Student: The target is a nucleoside phosphorylase domain-containing protein from Gammaproteobacteria.

Target sequence: MIDYTYDREHTYFGSEHGPVKHVDFTHPYTEKLRKIIIDSASRNMIPVTTTGIYAATQGPRFETAAEIDRMERDGATIVGMTGMPEAGLARELDLDFAVIAVVSNPAAGRSESEISVDEITSMLQQGMNKTRALLELVIPQL

Starting nanobody, numbered sequentially along the chain: QVQLQESGGGLVQAGGSLRLSCAASGSISDIDSMGWYRQAPGKQREFVAISIGGLGLYAGSVKGRFTISRDNAKNTVYLQMNSLEPEDTAVYYCNVLQNYRIYWGQGTQVTVSA

Backbone model:
Amino acid sequence: MIDYTYDREHTYFGSEHGPVKHVDFTHPYTEKLRKIIIDSASRNMIPVTTTGIYAATQGPRFETAAEIDRMERDGATIVGMTGMPEAGLARELDLDFAVIAVVSNPAAGRSESEISVDEITSMLQQGMNKTRALLELVIPQL
Amino acid sequence: QVQLQESGGGLVQAGGSLRLSCAASGSISDIDSMGWYRQAPGKQREFVAISIGGLGLYAGSVKGRFTISRDNAKNTVYLQMNSLEPEDTAVYYCNVLQNYRIYWGQGTQVTVSA
Repeated sequence: MIDYTYDREHTYFGSEHGPVKHVDFTHPYTEKLRKIIIDSASRNMIPVTTTGIYAATQGPRFETAAEIDRMERDGATIVGMTGMPEAGLARELDLDFAVIAVVSNPAAGRSESEISVDEITSMLQQGMNKTRALLELVIPQL
Repeated sequence: QVQLQESGGGLVQAGGSLRLSCAASGSISDIDSMGWYRQAPGKQREFVAISIGGLGLYAGSVKGRFTISRDNAKNTVYLQMNSLEPEDTAVYYCNVLQNYRIYWGQGTQVTVSA
């Protein structure tokens, strides 16, 4: 994960609420939880990409083509507007955290054609159906 | 913004119980989580419990004694505190995570006498 967000609160702990808490965030996602998700998807023939680097962006506007070029050079493979501050806050509370990302469209400047709202909606619906099926398999194992 | 009002604090003898409430009001939309923290005199604020998606998660020091619950219709979180010990004496703060902002209440005093 690479965090490009701004104007979000990233800690439960600060000068107003006591001393700053420094958490180890080398690995933002819980590997045990990731393995359960990946294994469940594999056993049930749900196609998932098991590797990637998520770029968290502020929104609500979409990224510029230049911003996408920068994020890709930084090593990001997918982009979205969620996941921070939640990943950091979960670590402060010693909670397990993982992300299932639904990829709906190419990023800015990466499509040769205009992307319609109908195409985005269809891709999101297909991805969400797979995600629900995967969650039904994962939740009992937790 | 979001306003939080805690209630239900007070004085109780060791082994007793209290139920805290925290009602959220103002600009309520999709609340991500509601939780409880506490701060004893001269100590740092510490995590007590959090409610996320109907699940309750607890600090080790209160697990098995405290129960968090949430009424989404009333935007209210509760903390049932059983088997209270003098070490549980603190100001208890509720918080809400909504739209990437953390809102805090003013706190309610809980005092557990020996």

Tutor: Every structure and every effect on binding discussed here is computed by a predictive model, not measured.

Student: What does L97S do in the nanobody's CDR3?

Tutor: Predicted affinity decreases sharply. In the starting design, Leu97 rests against Leu89 on a target helix, a pairing of two hydrophobic side chains. Serine is short and polar, so it probably leaves that surface uncovered, though the variant cannot be placed on the target with confidence. The starting design remains the incumbent, the best so far, on which each new mutation is made.

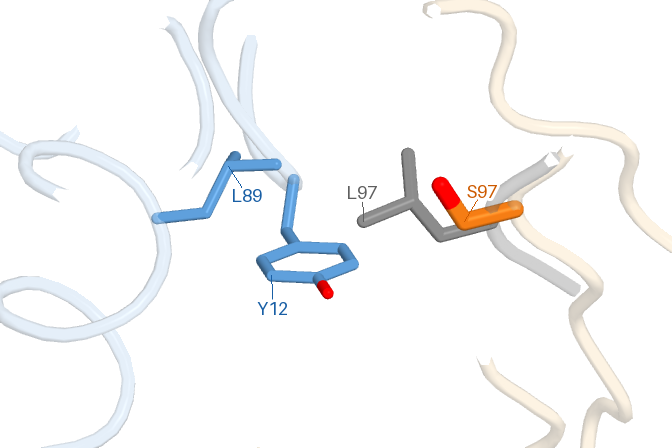
L97S near the target's Tyr12 and Leu89, with the old side chain in gray, the new one in orange and target residues in blue. These views use one predicted model apiece and draw its polar contacts as dashes; the text counts only contacts that most of the models share.

Student: And L57I, in CDR2?

Tutor: Predicted affinity stays about level. Isoleucine lies against the target's Leu95 just as leucine does, which is reasonable for two side chains of the same size and greasiness. Elsewhere, the hydrogen bond from the binder's Trp104 to the target's His17 disappears, with no apparent cost overall. The incumbent keeps Leu57.

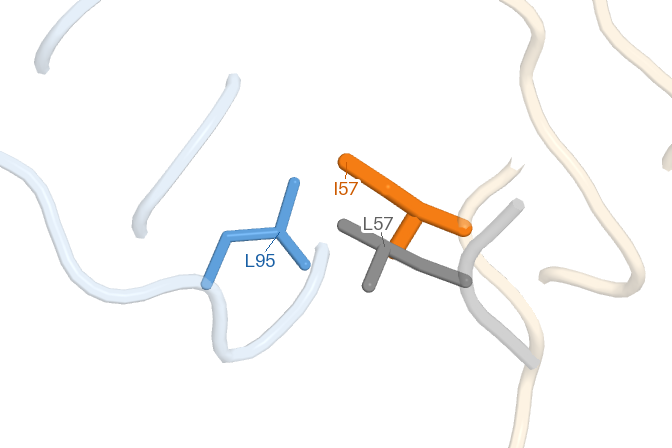
L57I beside the target's Leu95.

Student: How does Y100M, in CDR3, fare?

Tutor: It is predicted to diminish binding greatly. The binder's Tyr100 leans on the target's Arg8 and Pro85, forms a backbone-to-backbone hydrogen bond with Glu9, and hydrogen-bonds to the backbone of Met81. Methionine has neither the ring nor a good polar group at its tip, and either loss could matter. No reliable bound structure emerges to settle that, and tyrosine stays.

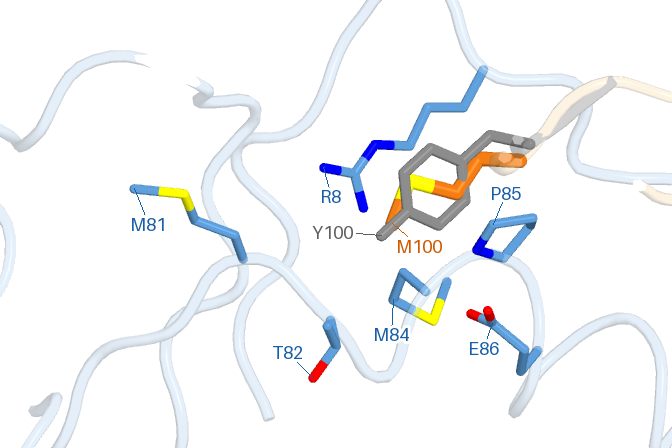
Y100M with the target's Arg8, Met81, Pro85 and Glu86.

Student: What about R101N, next along the loop?

Tutor: There is a large decrease in predicted affinity. The binder's Arg101 lies along the target's Asp7 and Glu9 and makes a salt bridge with Asp7, so a long, positive side chain complements this acidic stretch. Asparagine is neutral and much shorter, and presumably cannot replace that pairing. Its placement is uncertain, and the mutation is dropped.

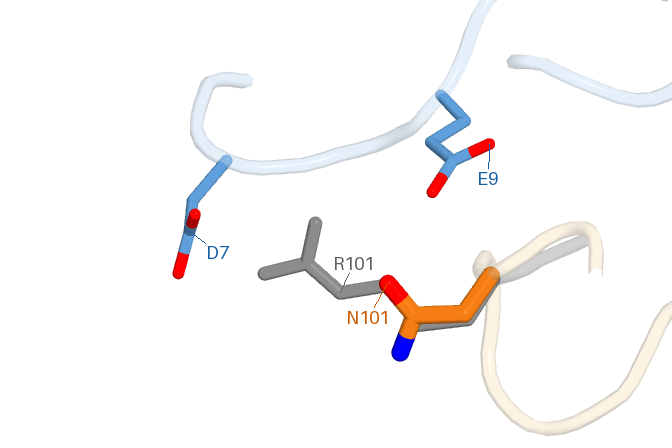
R101N by the target's Asp7 and Glu9.

Student: Suppose S33D in CDR1 comes together with Y100R.

Tutor: The pair is predicted to diminish binding severely, and it is not kept. The binder's Ser33 only grazes the target's Tyr12, and aspartate would add a charge near that ring. Arginine at 100 gives up the tyrosine ring and brings a positive group toward the target's Arg8. With two mutations and no trustworthy complex, this step cannot apportion the blame.

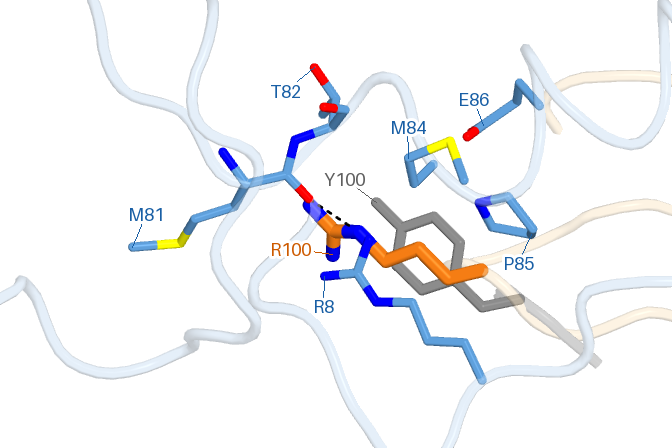
Y100R with the target's Arg8, Met81, Pro85 and Glu86.

Student: What happens with Y100E plus R101K?

Tutor: Again predicted affinity decreases steeply, with no dependable binding geometry. Glutamate at 100 might favor the target's Arg8, but it would also sit near the negative Glu86. Lysine at 101 keeps the charge while losing arginine's broad, forked head for pairing with Asp7. Either could contribute, and the incumbent is unchanged.

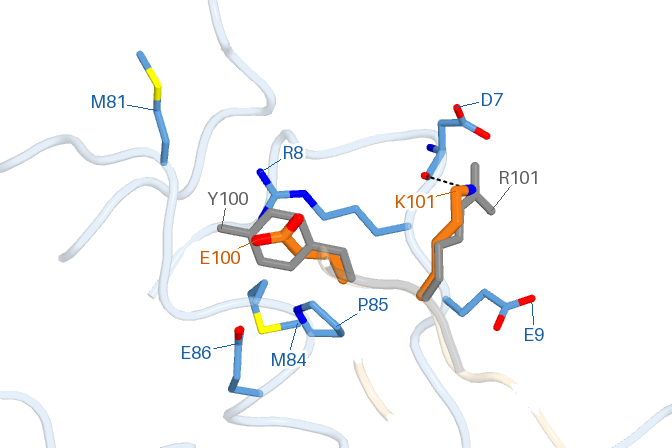
Y100E and R101K among the target's Asp7, Arg8, Glu9 and Glu86.

Student: And I50V, in CDR2?

Tutor: Predicted affinity decreases, plainly though less drastically. The binder's Ile50 touches the target's Leu93, as do the framework residues Tyr37 and Phe47. Valine is one carbon smaller and may leave a gap in that hydrophobic cluster, although the modelled complex is too uncertain to show it. Ile50 is retained.

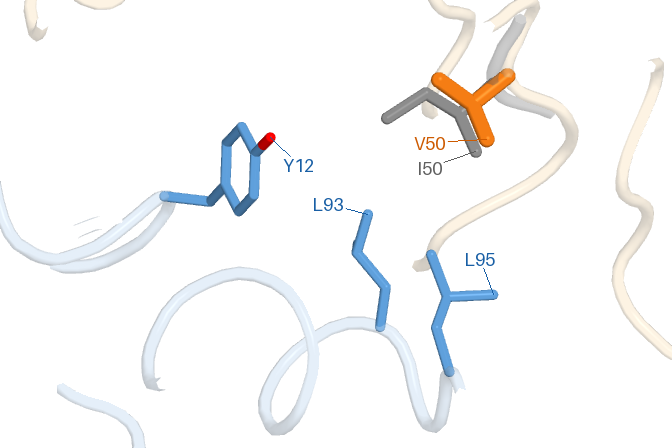
I50V near the target's Tyr12, Leu93 and Leu95.

Student: What does Y100K do?

Tutor: It is predicted to boost binding. Lysine preserves the contacts with the target's Arg8 and Pro85 and the backbone hydrogen bond with Glu9. It loses the bond to Met81, but now lies against Glu86 and forms a salt bridge with it. That new pairing seems to outweigh both the lost bond and the nearby positive charge of Arg8. The Lys100 design becomes the incumbent.

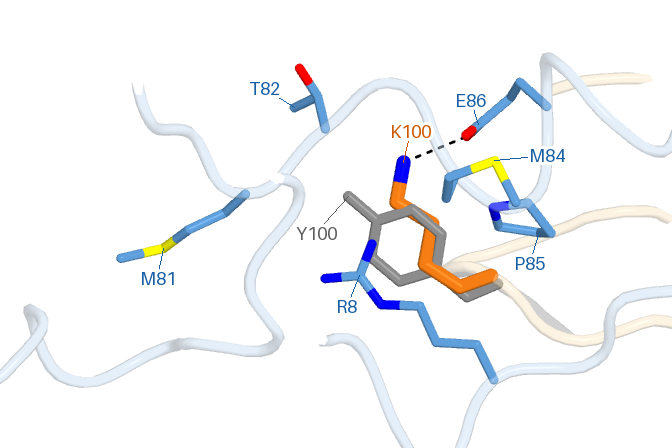
Y100K with the target's Arg8, Met81, Pro85 and Glu86.

Student: From there, how about K100H with I102V?

Tutor: Together they bring a large decrease in predicted affinity. Histidine is mostly neutral, so the salt bridge to the target's Glu86 would probably go. The binder's Ile102, also in CDR3, nestles against the target's Glu9, Tyr12 and Leu89 while its backbone hydrogen-bonds to Glu9, and valine would fill less of that space. The variant has no well-defined position on the target, and this step does not separate the two effects. Neither mutation is carried forward.

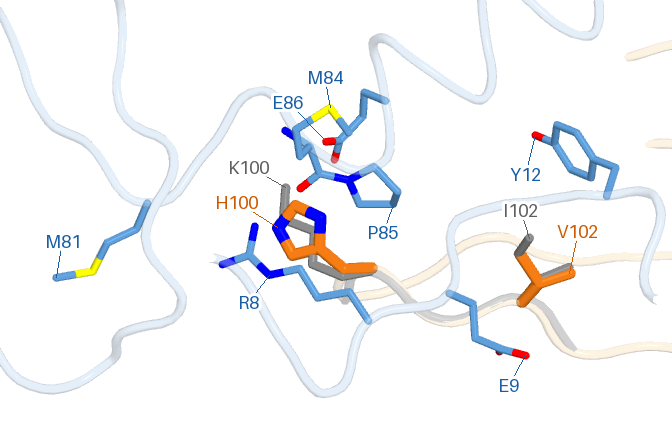
K100H and I102V, laid onto the earlier design's pose, with the target's Glu9, Tyr12, Pro85 and Glu86.

Student: What about I102Y?

Tutor: Binding is predicted to diminish markedly. Tyrosine is far bulkier than isoleucine and ends in a polar hydroxyl. It may not fit between the target's Tyr12 and Leu89 without shifting the backbone away from Glu9. That is an inference, since no convincing complex is obtained. The incumbent keeps Ile102.

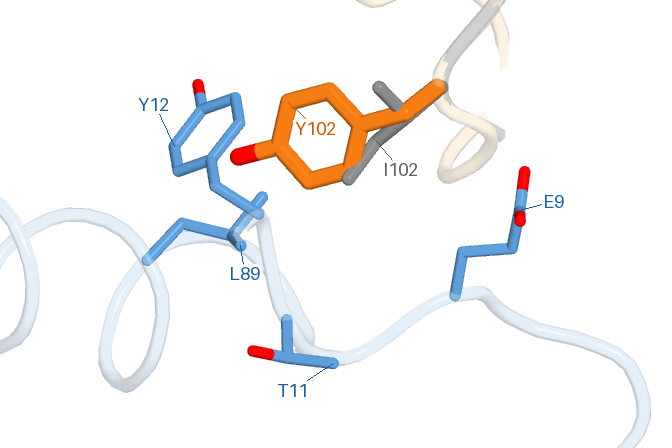
I102Y, laid onto the earlier design's pose, with the target's Glu9, Thr11, Tyr12 and Leu89.

Student: And K100R?

Tutor: Predicted affinity decreases sharply, and the bound arrangement becomes uncertain. Arginine could in principle pair with the target's Glu86 as lysine does, so positive charge alone is evidently not enough. Perhaps its larger head cannot do so while staying clear of the target's Arg8. Lys100 stays.

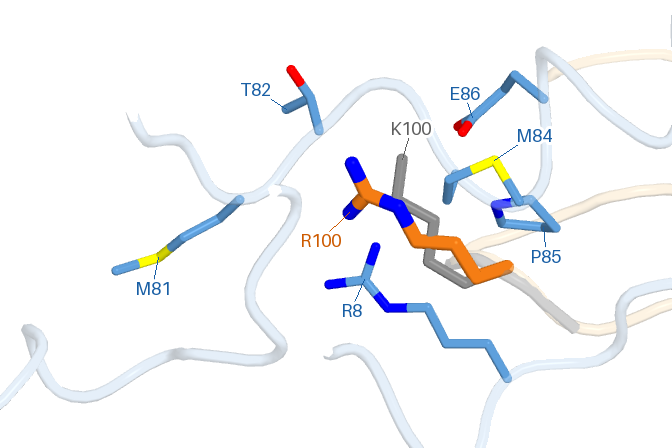
K100R with the target's Arg8, Pro85 and Glu86.

Student: How does R101Y turn out?

Tutor: It is predicted to diminish binding, by a clear but not drastic margin. In the incumbent, Arg101 makes its salt bridge with the target's Asp7. Tyrosine instead hydrogen-bonds to both the side chain and the backbone of Asp7 and rests against Asp7 and Arg8. These neutral contacts apparently make up only in part for the charge pair, so the incumbent holds on to arginine.

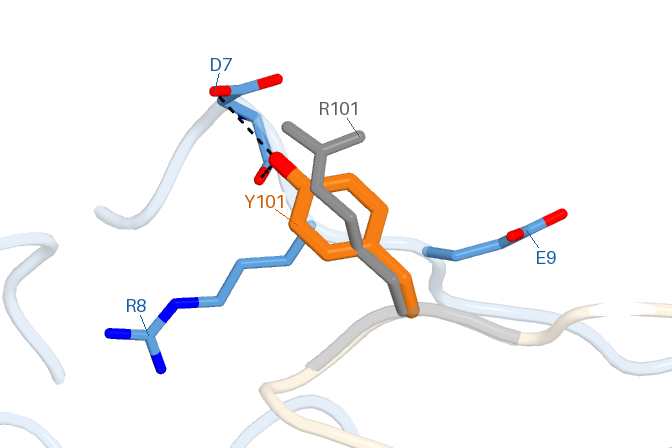
R101Y beside the target's Asp7, Arg8 and Glu9.

Student: What does K100H do by itself?

Tutor: Predicted affinity decreases greatly. Histidine still touches the target's Arg8 and Pro85, keeps the backbone bond with Glu9, and adds a hydrogen bond to the backbone of Met84. However, it loses both the packing and the salt bridge with Glu86, which is the likely cost. The mutation is set aside. Since it is so damaging alone, the earlier pairing tells us little about valine at 102.

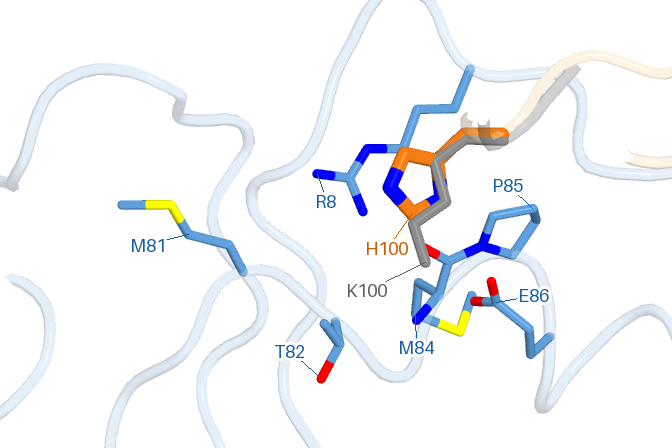
K100H with the target's Arg8, Met84, Pro85 and Glu86.

Student: And I102N?

Tutor: That mutation is predicted to diminish binding heavily, leaving no credible docked structure. Asparagine is close to isoleucine in size, but it would put a water-loving amide against the target's Tyr12 and Leu89. Taken with the tyrosine result, this suggests the site wants a side chain that is both nonpolar and compact. Ile102 remains.

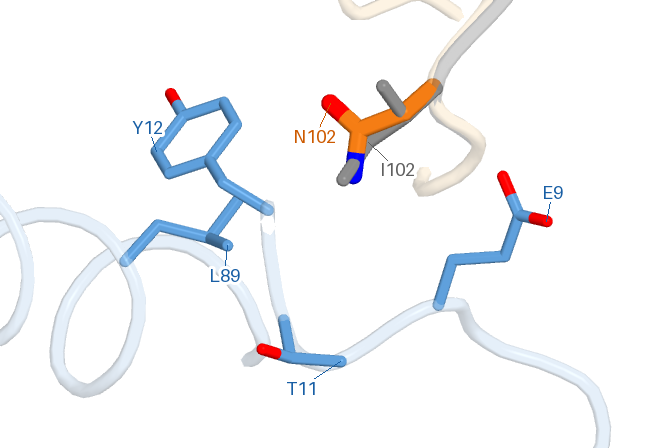
I102N with the target's Glu9, Thr11, Tyr12 and Leu89.

Student: What if R101K is combined with I102P?

Tutor: The result is a steep decrease in predicted affinity, and the pair is discarded. Proline has no backbone NH and restricts the loop's shape, which could disrupt the hydrogen bond from position 102 to the target's Glu9. Lysine may also alter the pairing with Asp7. The model cannot settle on a binding mode, and neither mutation is tested alone here, so the cause stays open.

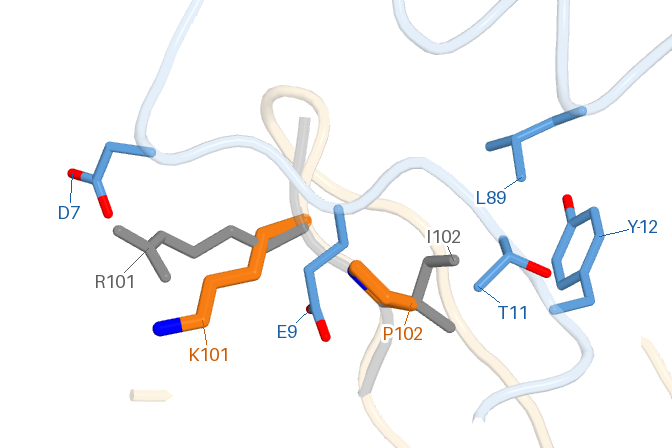
I102P and R101K, laid onto the earlier design's pose, with the target's Asp7, Glu9, Tyr12 and Leu89.

Student: What is the effect of L97G?

Tutor: Predicted affinity decreases a great deal. Glycine removes the side chain that covers the target's Leu89 and also makes the backbone more flexible. The complex is poorly defined, but the parallel with serine points to lost hydrophobic bulk as the shared cause. The incumbent does not change.

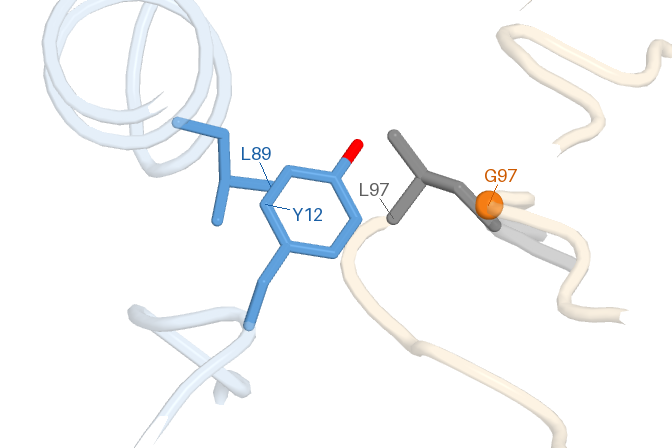
L97G near the target's Tyr12 and Leu89.

Student: And L97F?

Tutor: Predicted affinity increases. Leucine reaches only the target's Leu89, whereas the phenylalanine ring keeps that contact and extends over Pro85 and Glu86 on the same helix. Covering more of this surface plausibly explains the gain, and fits the losses with serine and glycine. The binder's Asp32 also no longer sits close to the like-charged Glu86, which may help. Phe97 joins Lys100 in the new incumbent.

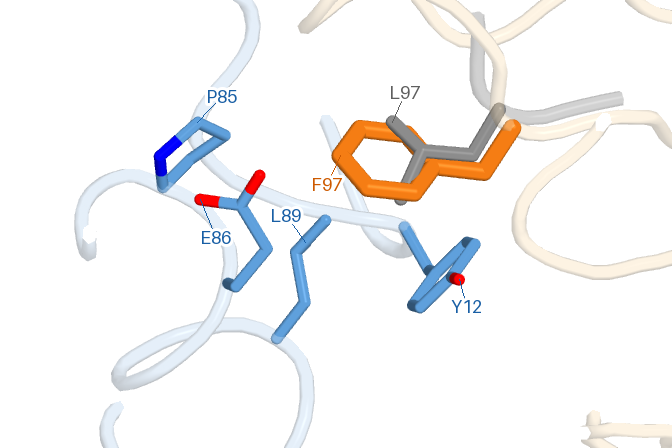
L97F with the target's Tyr12, Pro85, Glu86 and Leu89.

Student: What about I28V in CDR1 together with L57Y in CDR2?

Tutor: This pair is predicted to boost binding, and both mutations enter the incumbent. Position 28 has no consistent contact with the target as either isoleucine or valine. Tyr57 lies against the target's Leu95, as leucine does, but offers a broader face. Elsewhere, the binder's Asn95 comes into contact with the target's Tyr12. These contacts do not clearly explain the gain, and neither mutation can be credited alone.

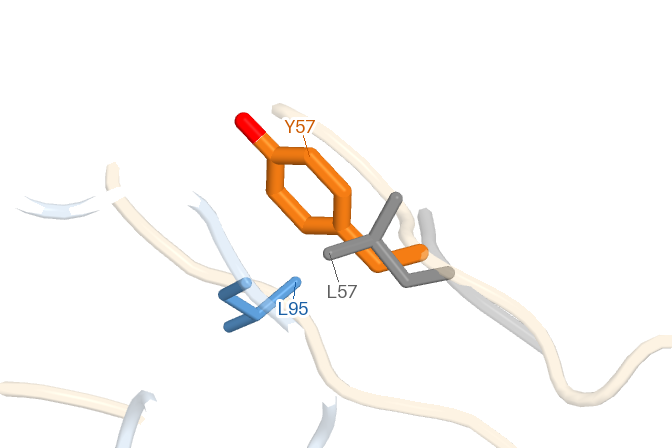
L57Y beside the target's Leu95.

Student: Which design is best overall, then?

Tutor: The one carrying I28V, L57Y, L97F and Y100K. Its predicted affinity is far higher than that of the starting design, though confidence in the modelled interface is only moderate, and whether it really binds is unknown.

Final sequence: QVQLQESGGGLVQAGGSLRLSCAASGSVSDIDSMGWYRQAPGKQREFVAISIGGLGYYAGSVKGRFTISRDNAKNTVYLQMNSLEPEDTAVYYCNVFQNKRIYWGQGTQVTVSA

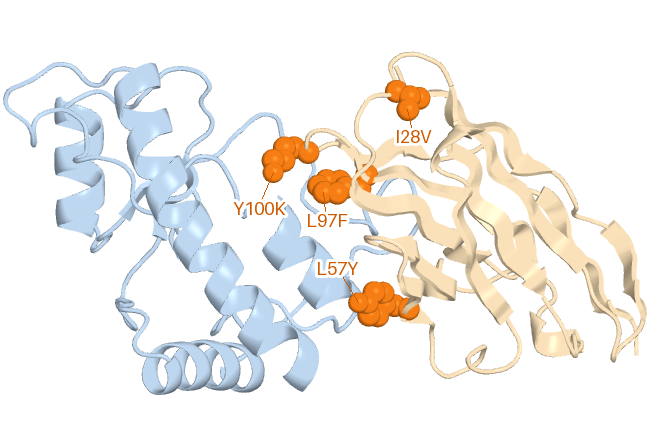
The whole final complex, with the target in pale blue, the binder in pale orange and the side chains that differ from the start as orange spheres.

Student: So what does this target want from a binder?

Tutor: The predictions favor a CDR3 that combines hydrophobic packing with well-placed positive charges. They prefer a large nonpolar side chain at 97, with phenylalanine the best tried, over the target's Pro85, Glu86 and Leu89. They favor lysine at 100 to pair with Glu86, arginine at 101 to pair with Asp7, and isoleucine at 102 against Tyr12 and Leu89. The backbone at 100 and 102 hydrogen-bonds to the target's Glu9.

Around that loop, the binder's Tyr37, Phe47 and Ile50 cover the target's Leu93, while position 57 accepts leucine, isoleucine or tyrosine against Leu95. The binder's Arg45 and Trp104 hydrogen-bond to His17, and Gln44 meets Pro19, although these steps leave the framework residues untested.

The predictions argue against small side chains at 97, methionine, histidine or arginine at 100, asparagine or tyrosine at 101, and polar or bulky residues at 102. They also warn against assuming that a similar residue will do, since both valine for Ile50 and arginine for Lys100 decrease predicted affinity.